Researcher: The target is a GPW/gp25 family protein from Enterobacteriaceae.

Target sequence: MNGTNIRTGRRLAGVSHLRQSVEDILTTPVGTRVLRRDYGSQLPALVDNPQDEQTRMNILRETAGALARHEPRLLLIKVTVRYDGPGAFTLILEGKEKRTGQSLIQEVTVYGRNRQY

Starting nanobody, numbered sequentially along the chain: QVQLVESGGGPVEAGGSLRLSCAASGRTSSIYAMAWFRQAPGKEREFLSVLLWRSGHASIADSVKGRFTMSRDPAKITVYLQMNGLKPEDTAVYYCAATNRRGIIPFQPTDAYDDWGQGTQVTVSS

Modeller: Every structure and binding outcome here is a computed prediction, not a measurement.

Researcher: The first candidate edits the nanobody's CDR3 with Gly103Tyr + Ile104Glu + Phe107Asp. How does it fare?

Modeller: It is a large predicted loss, with no reliable binding mode, so the starting design remains the template, our best so far. Binder Ile104 rests against target Leu18, Arg19, Val22, Leu104 and Gln106, while binder Phe107 covers the target strand from Ser103 to Ile105. Putting acids on these partly hydrophobic surfaces is probably costly, though the added bulk at 103 could also matter.

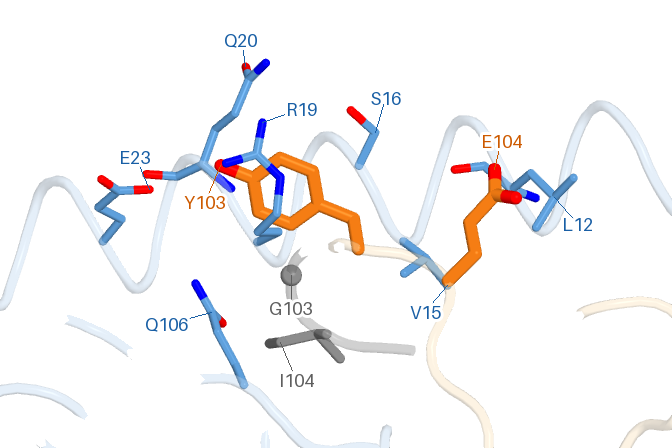
Ile104Glu and Gly103Tyr are overlaid on the earlier pose near target Val15, Arg19 and Gln106, with old side chains gray, new ones orange and target residues blue. These views use one predicted model apiece and draw its polar contacts as dashes; the description keeps to bonds found in a majority of the models.

Researcher: What about Arg54Leu, in CDR2?

Modeller: That edit alone brings a large predicted loss and leaves the binder's placement uncertain. Arg54 forms a salt bridge with target Glu107 and a hydrogen bond with target Thr109. Leucine's side chain can make neither, which suggests that this polar attachment helps hold CDR2 down.

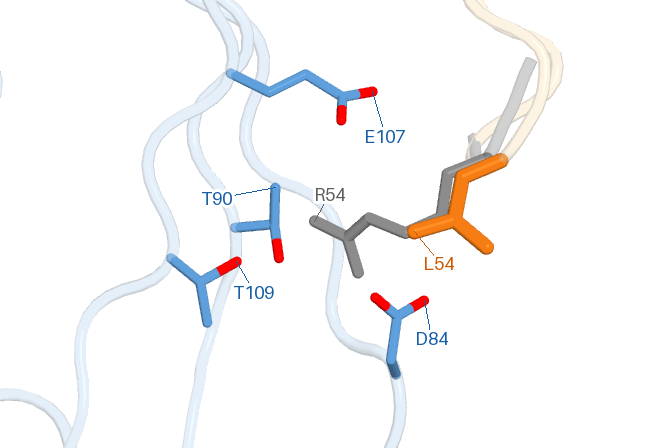
Arg54Leu is shown with target Asp84, Thr90, Glu107 and Thr109.

Researcher: And Leu52Trp + Arg54Gln + Pro106Ile?

Modeller: The predicted loss is large, and no dependable complex emerges. Leu52 lies against target Ile105 and Glu107, and Pro106 against target Val15, Gln102 and Leu104. Either replacement could disturb the fit, but glutamine also removes the charge at 54, so the blame cannot be assigned.

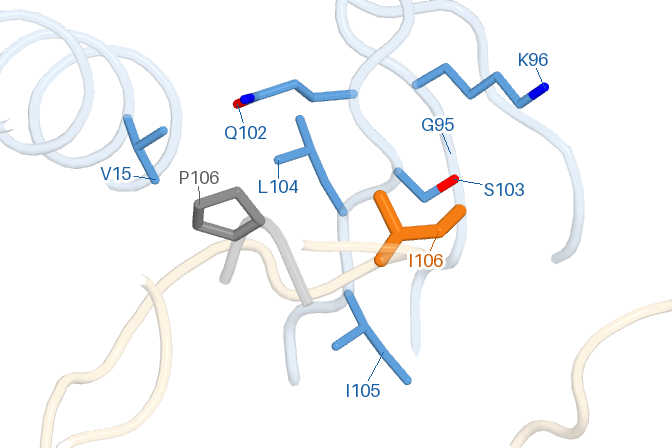
Pro106Ile is overlaid on the earlier pose beside target Val15, Gln102 and Leu104.

Researcher: How does Leu52Asn + Arg54Asp + Ser59Ile do?

Modeller: It gives a large predicted loss, without a trustworthy pose. Aspartate at 54 would face the like charge of target Glu107. Asparagine makes the hydrophobic contact at 52 polar, and isoleucine cannot keep Ser59's hydrogen bond to target Glu94. All are plausible costs.

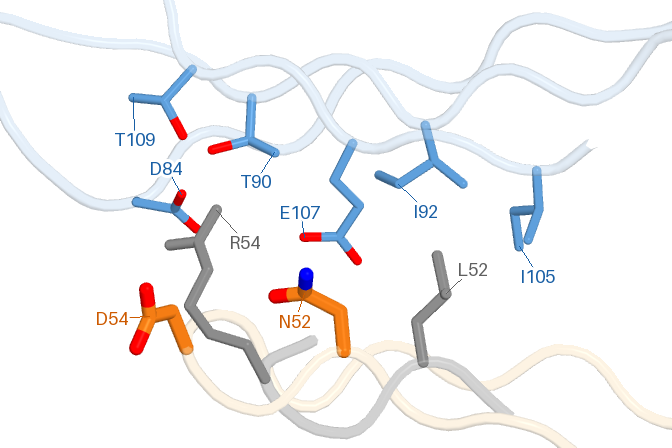
Arg54Asp and Leu52Asn appear with target Ile92, Ile105 and Glu107.

Researcher: Next is Ile104Leu + Phe107Ser.

Modeller: A large predicted loss follows, and the docking is unresolved. Leucine keeps position 104 hydrophobic, though its branching differs. Serine strips away the ring lying along target Ser103, Leu104 and Ile105. I suspect that more, but the edits are not separated.

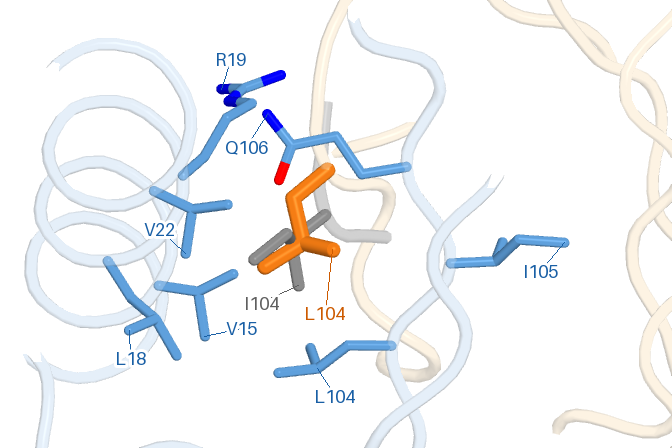
Ile104Leu is drawn among target Leu18, Arg19, Val22 and Leu104.

Researcher: What does Leu52Lys do by itself?

Modeller: It causes a large predicted loss, with no convincing placement. Lysine might seem a good partner for target Glu107, but Leu52 also touches target Ile105. A charge probably sits badly against that hydrophobic side chain.

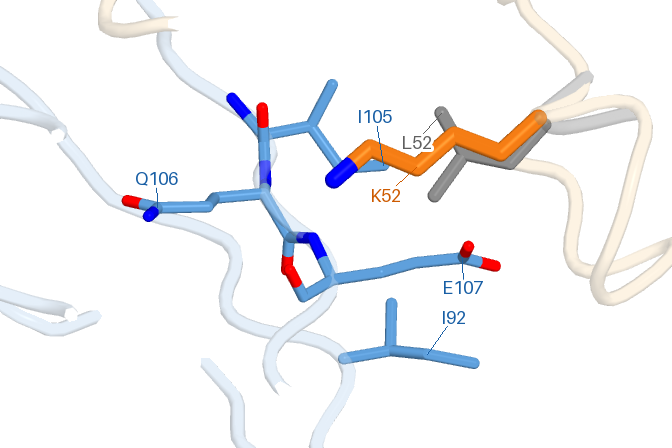
Leu52Lys is overlaid on the earlier pose near target Ile92, Ile105 and Glu107.

Researcher: And Tyr32Arg + Arg54Phe + Gly103Lys?

Modeller: Here the predicted loss is large, and the binding mode is in doubt. The candidate gives up CDR1 Tyr32's hydrogen bond to the backbone of target Glu107, along with Arg54's salt bridge. It also puts a positive charge at 103, close to target Arg19. Any of these could contribute.

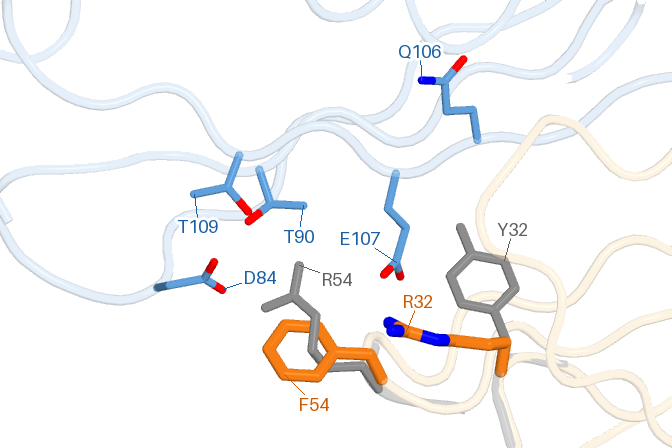
Arg54Phe and Tyr32Arg are overlaid on the earlier pose with target Asp84, Glu107 and Thr109.

Researcher: What happens with Pro106Tyr + Phe107Tyr?

Modeller: This is a predicted gain, and it becomes the template. Tyr106 keeps proline's contacts with target Val15, Gln102 and Leu104, reaches target Arg11, and hydrogen-bonds to target Glu97. Tyr107 covers the same stretch as phenylalanine, though a backbone hydrogen bond to target Ser103 disappears, as does the bond from binder Tyr32. A ring with a polar tip seems to suit the mixed surface around 106, but the two edits share the credit.

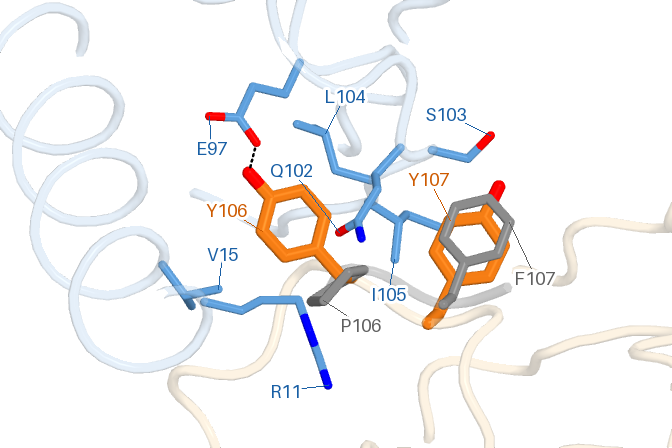
Pro106Tyr and Phe107Tyr are shown with target Arg11, Val15, Glu97 and Gln102 to Ile105.

Researcher: On that template, what about Ser55Leu?

Modeller: The edit yields a predicted gain and is carried forward. Serine's hydrogen bond to target Glu107 gives way to leucine's contacts with target Arg82, Asp84 and Thr90. Even charged residues have carbon stems that a hydrophobic side chain can cover, and that burial apparently outweighs the missing bond.

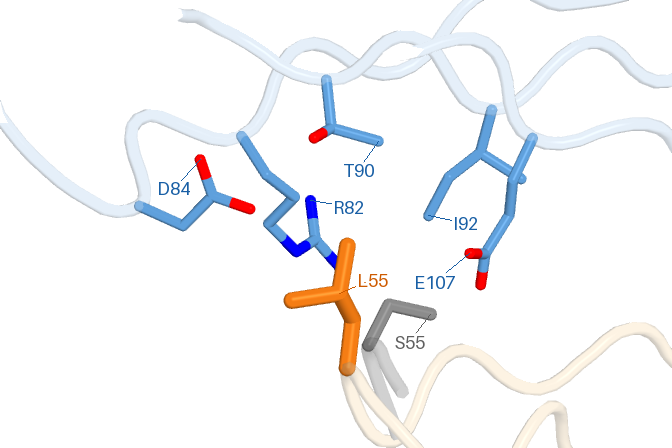
Ser55Leu is drawn beside target Arg82, Asp84, Thr90 and Glu107.

Researcher: Then Tyr107Gly?

Modeller: The result is a large predicted loss. Tyrosine's contact with target Ile105 vanishes and the binder repositions. Binder Ile105 loses its backbone hydrogen bond to target Ile105, Tyr106 lets go of target Glu97, and binder Arg102 ends up near the like-charged target Arg19. A substantial side chain at 107 seems to keep CDR3 aligned with the target strand.

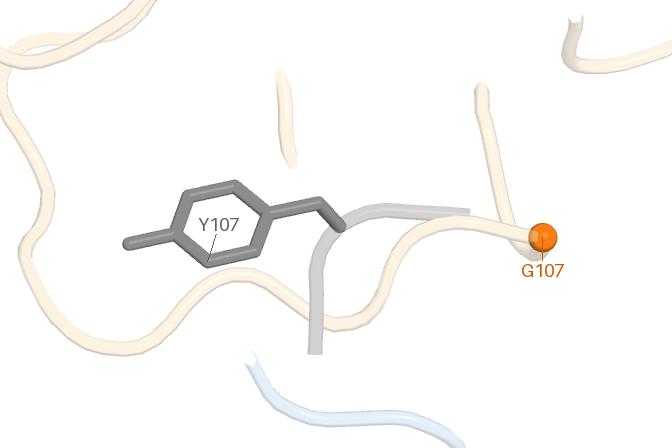
Tyr107Gly is shown with the old binder laid onto the new pose and no target residue near enough to draw.

Researcher: How does Arg54Tyr compare?

Modeller: It comes out as a large predicted loss. In this template, Arg54 forms salt bridges with target Asp84 and Glu107 and hydrogen-bonds to target Thr90. Tyrosine finds no lasting partner, and binder Leu55 trades target Thr90 for Ile92. This acidic site appears to need a positive charge.

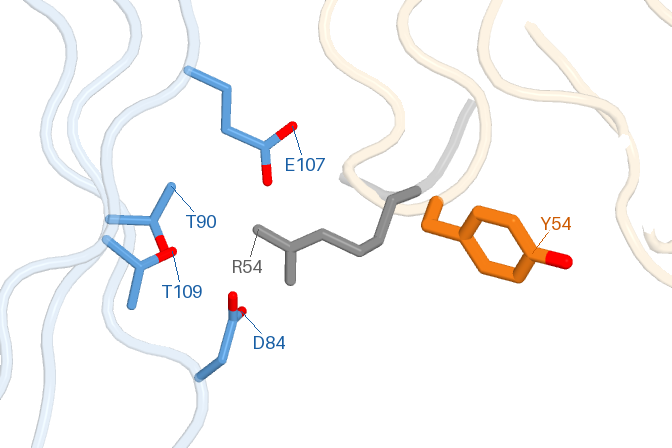
Arg54Tyr appears with target Asp84, Thr90, Glu107 and Thr109.

Researcher: What of Leu52Arg + Ile105Tyr?

Modeller: The pair produces a large predicted loss, with no credible docking. Arginine brings charge to 52, as lysine did. Tyrosine adds bulk and a hydroxyl where binder Ile105 nestles against target Arg19 and Leu104 to Gln106. With 52 changed too, tyrosine's own effect is unknown.

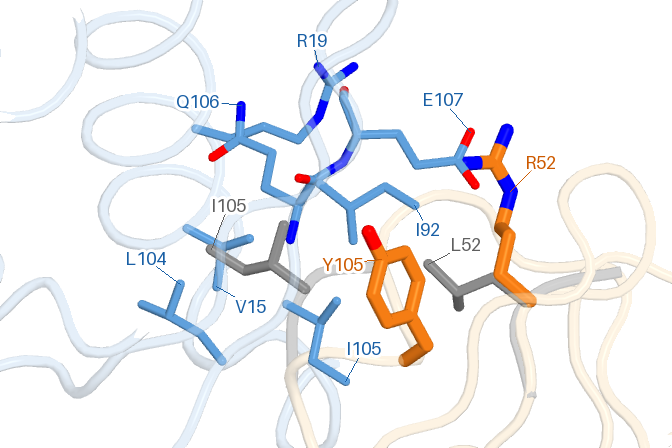
Ile105Tyr and Leu52Arg are overlaid on the earlier pose near target Arg19, Leu104, Ile105 and Glu107.

Researcher: And Tyr106Asp alone?

Modeller: That is a large predicted loss. Aspartate gains a salt bridge with target Arg11 and a hydrogen bond with target Gln102, but gives up the bond to target Glu97 and the contacts with target Val15 and Leu104. The new ion pair seems poor compensation, perhaps because it brings a negative charge near Glu97.

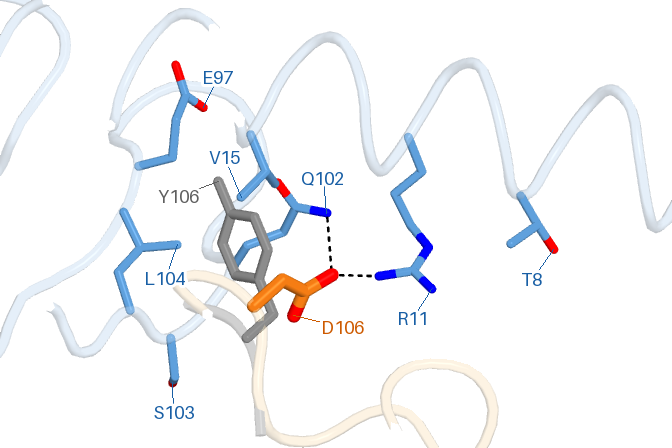
Tyr106Asp is shown with target Arg11, Val15, Glu97, Gln102 and Leu104.

Researcher: How about His57Tyr + Ile105Phe + Tyr106Glu?

Modeller: Together they give a large predicted loss. Tyr57 keeps histidine's contacts with target Thr80, Ile92 and Glu94 and adds target Lys78 and Ile105. Binder Phe105 retains the backbone bond but touches only target Ile105. Glu106 pairs with target Arg11 and still reaches Val15 and Leu104, yet lacks the Glu97 bond. Given the aspartate result, the acid is a likely culprit, though it is not isolated here.

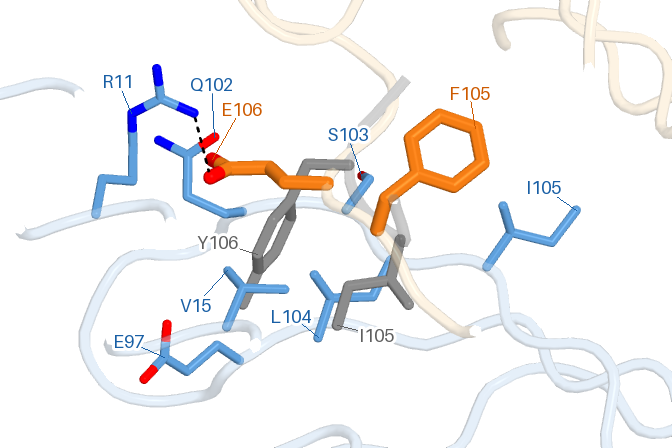
Tyr106Glu and Ile105Phe are drawn with target Arg11, Val15, Glu97, Leu104 and Ile105.

Researcher: What about Ala58Thr + Thr99Asp + Ile105Phe?

Modeller: These make a predicted gain, and all three enter the template. Positions 58 and 99 have no persistent contact with the target before or after. Binder Phe105 keeps the backbone bond to target Ile105 and the contacts with target Arg19, Leu104 and Gln106, and now reaches target Leu18. The ring may better fill the space between helix and strand. It sat differently in the previous candidate, however, and the other two edits could help indirectly.

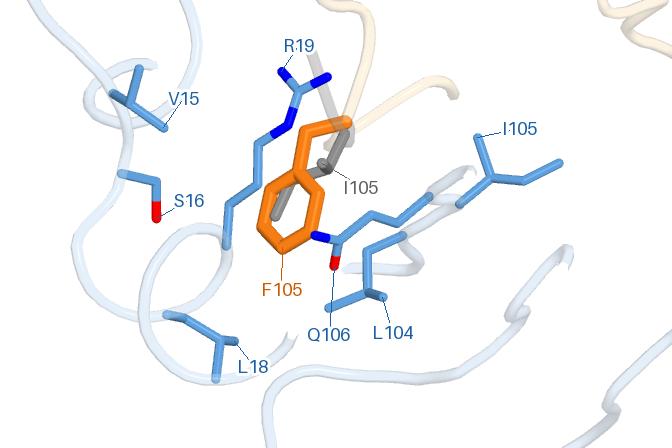
Ile105Phe is shown among target Leu18, Arg19, Leu104 and Gln106.

Researcher: And Leu52Phe + Leu55Pro?

Modeller: The predicted loss is large. The binder settles differently, with Phe52 touching target Ile105 but no longer Glu107. Pro55 moves to target Thr80 and Ile92, losing leucine's contacts and its backbone bond to target Arg82. Binder Arg54 leaves target Glu107 and approaches the positive Arg82. Extra bulk or a constrained backbone could be displacing CDR2.

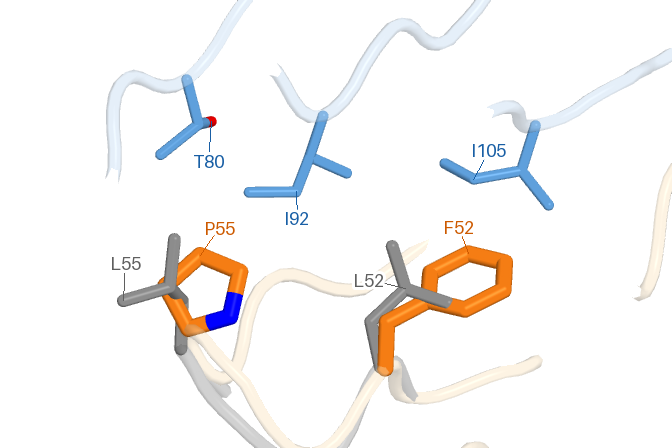
Leu55Pro and Leu52Phe appear with target Thr80, Ile92 and Ile105, the old binder laid onto the new pose.

Researcher: What does Gly103Tyr + Phe105Trp + Tyr107Leu give?

Modeller: It gives a large predicted loss, which the contacts only partly explain. Trp105 keeps phenylalanine's partners and adds target Val15, while Leu107 covers the same strand and regains the backbone bond to target Ser103. The clearest cost is at 103, where glycine's backbone bonds to target Arg10 and Arg19 give way to tyrosine touching target Leu12. The loop may need glycine's compactness there.

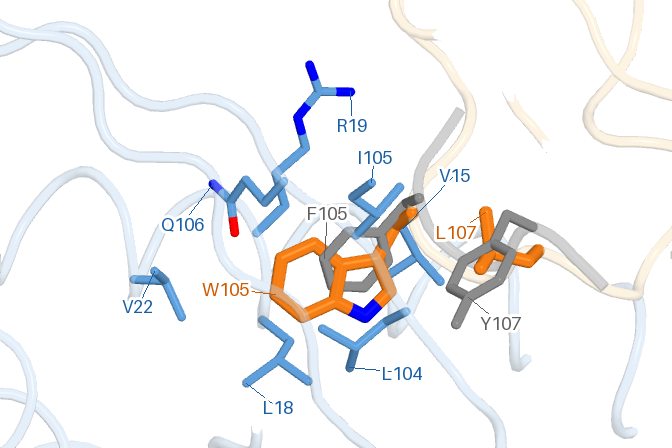
Phe105Trp and Tyr107Leu are drawn with target Val15, Leu18, Arg19, Leu104 and Ile105.

Researcher: How does Arg54Tyr fare on the present template?

Modeller: It is a predicted loss, though milder than before. The salt bridges to target Asp84 and Glu107 and the bond to target Thr90 disappear, and tyrosine merely grazes target Arg82. Binder Leu55 picks up target Ile92 and Glu107, which apparently cannot replace the charge pairing.

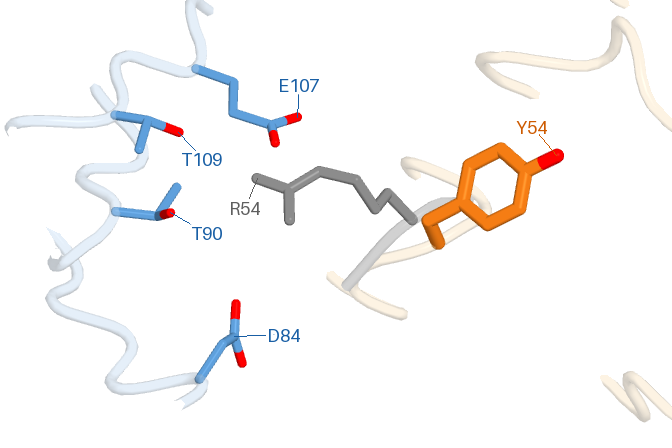
Arg54Tyr is shown beside target Asp84, Thr90, Glu107 and Thr109.

Researcher: Which design is best overall?

Modeller: The template carrying Ser55Leu + Ala58Thr + Thr99Asp + Ile105Phe + Pro106Tyr + Phe107Tyr. It is a large predicted gain over the start, with a confidently modelled interface.

Final sequence: QVQLVESGGGPVEAGGSLRLSCAASGRTSSIYAMAWFRQAPGKEREFLSVLLWRLGHTSIADSVKGRFTMSRDPAKITVYLQMNGLKPEDTAVYYCAADNRRGIFYYQPTDAYDDWGQGTQVTVSS

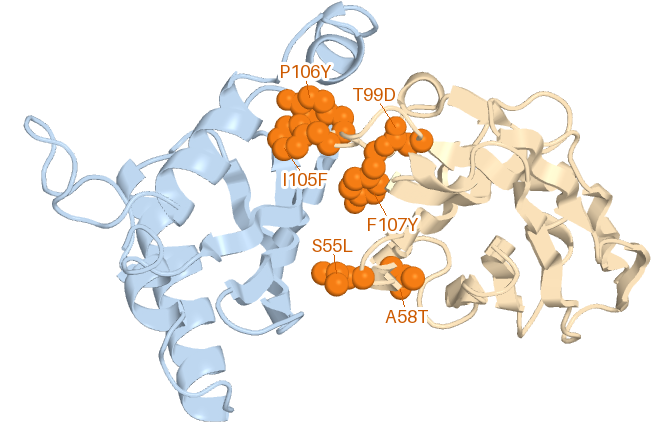
The final complex shows the target in pale blue, the binder in pale orange and the side chains that differ from the start as orange spheres.

Researcher: So what does this target want from a binder?

Modeller: The predictions favor a grip by two loops. In CDR2, they favor Arg54 between target Asp84 and Glu107, flanked by medium-sized hydrophobic side chains: Leu52 against target Ile105, and Leu55 across target Arg82, Asp84 and Thr90. Binder His57 and Ser59 supply hydrogen bonds to target Glu94.

In CDR3, they favor backbone pairing with target Ile105 and a run of aromatic rings. Phe105 lies between the target's helix and strand, Tyr106 reaches target Glu97, and Tyr107 covers the strand. Keeping Gly103 looks prudent, although it was only changed alongside other edits.

They disfavor losing the positive charge at 54, putting a charge at 52, placing an acid at 106 and stripping the side chain from 107. A new salt bridge is not enough for a predicted gain if it displaces a residue that already fits.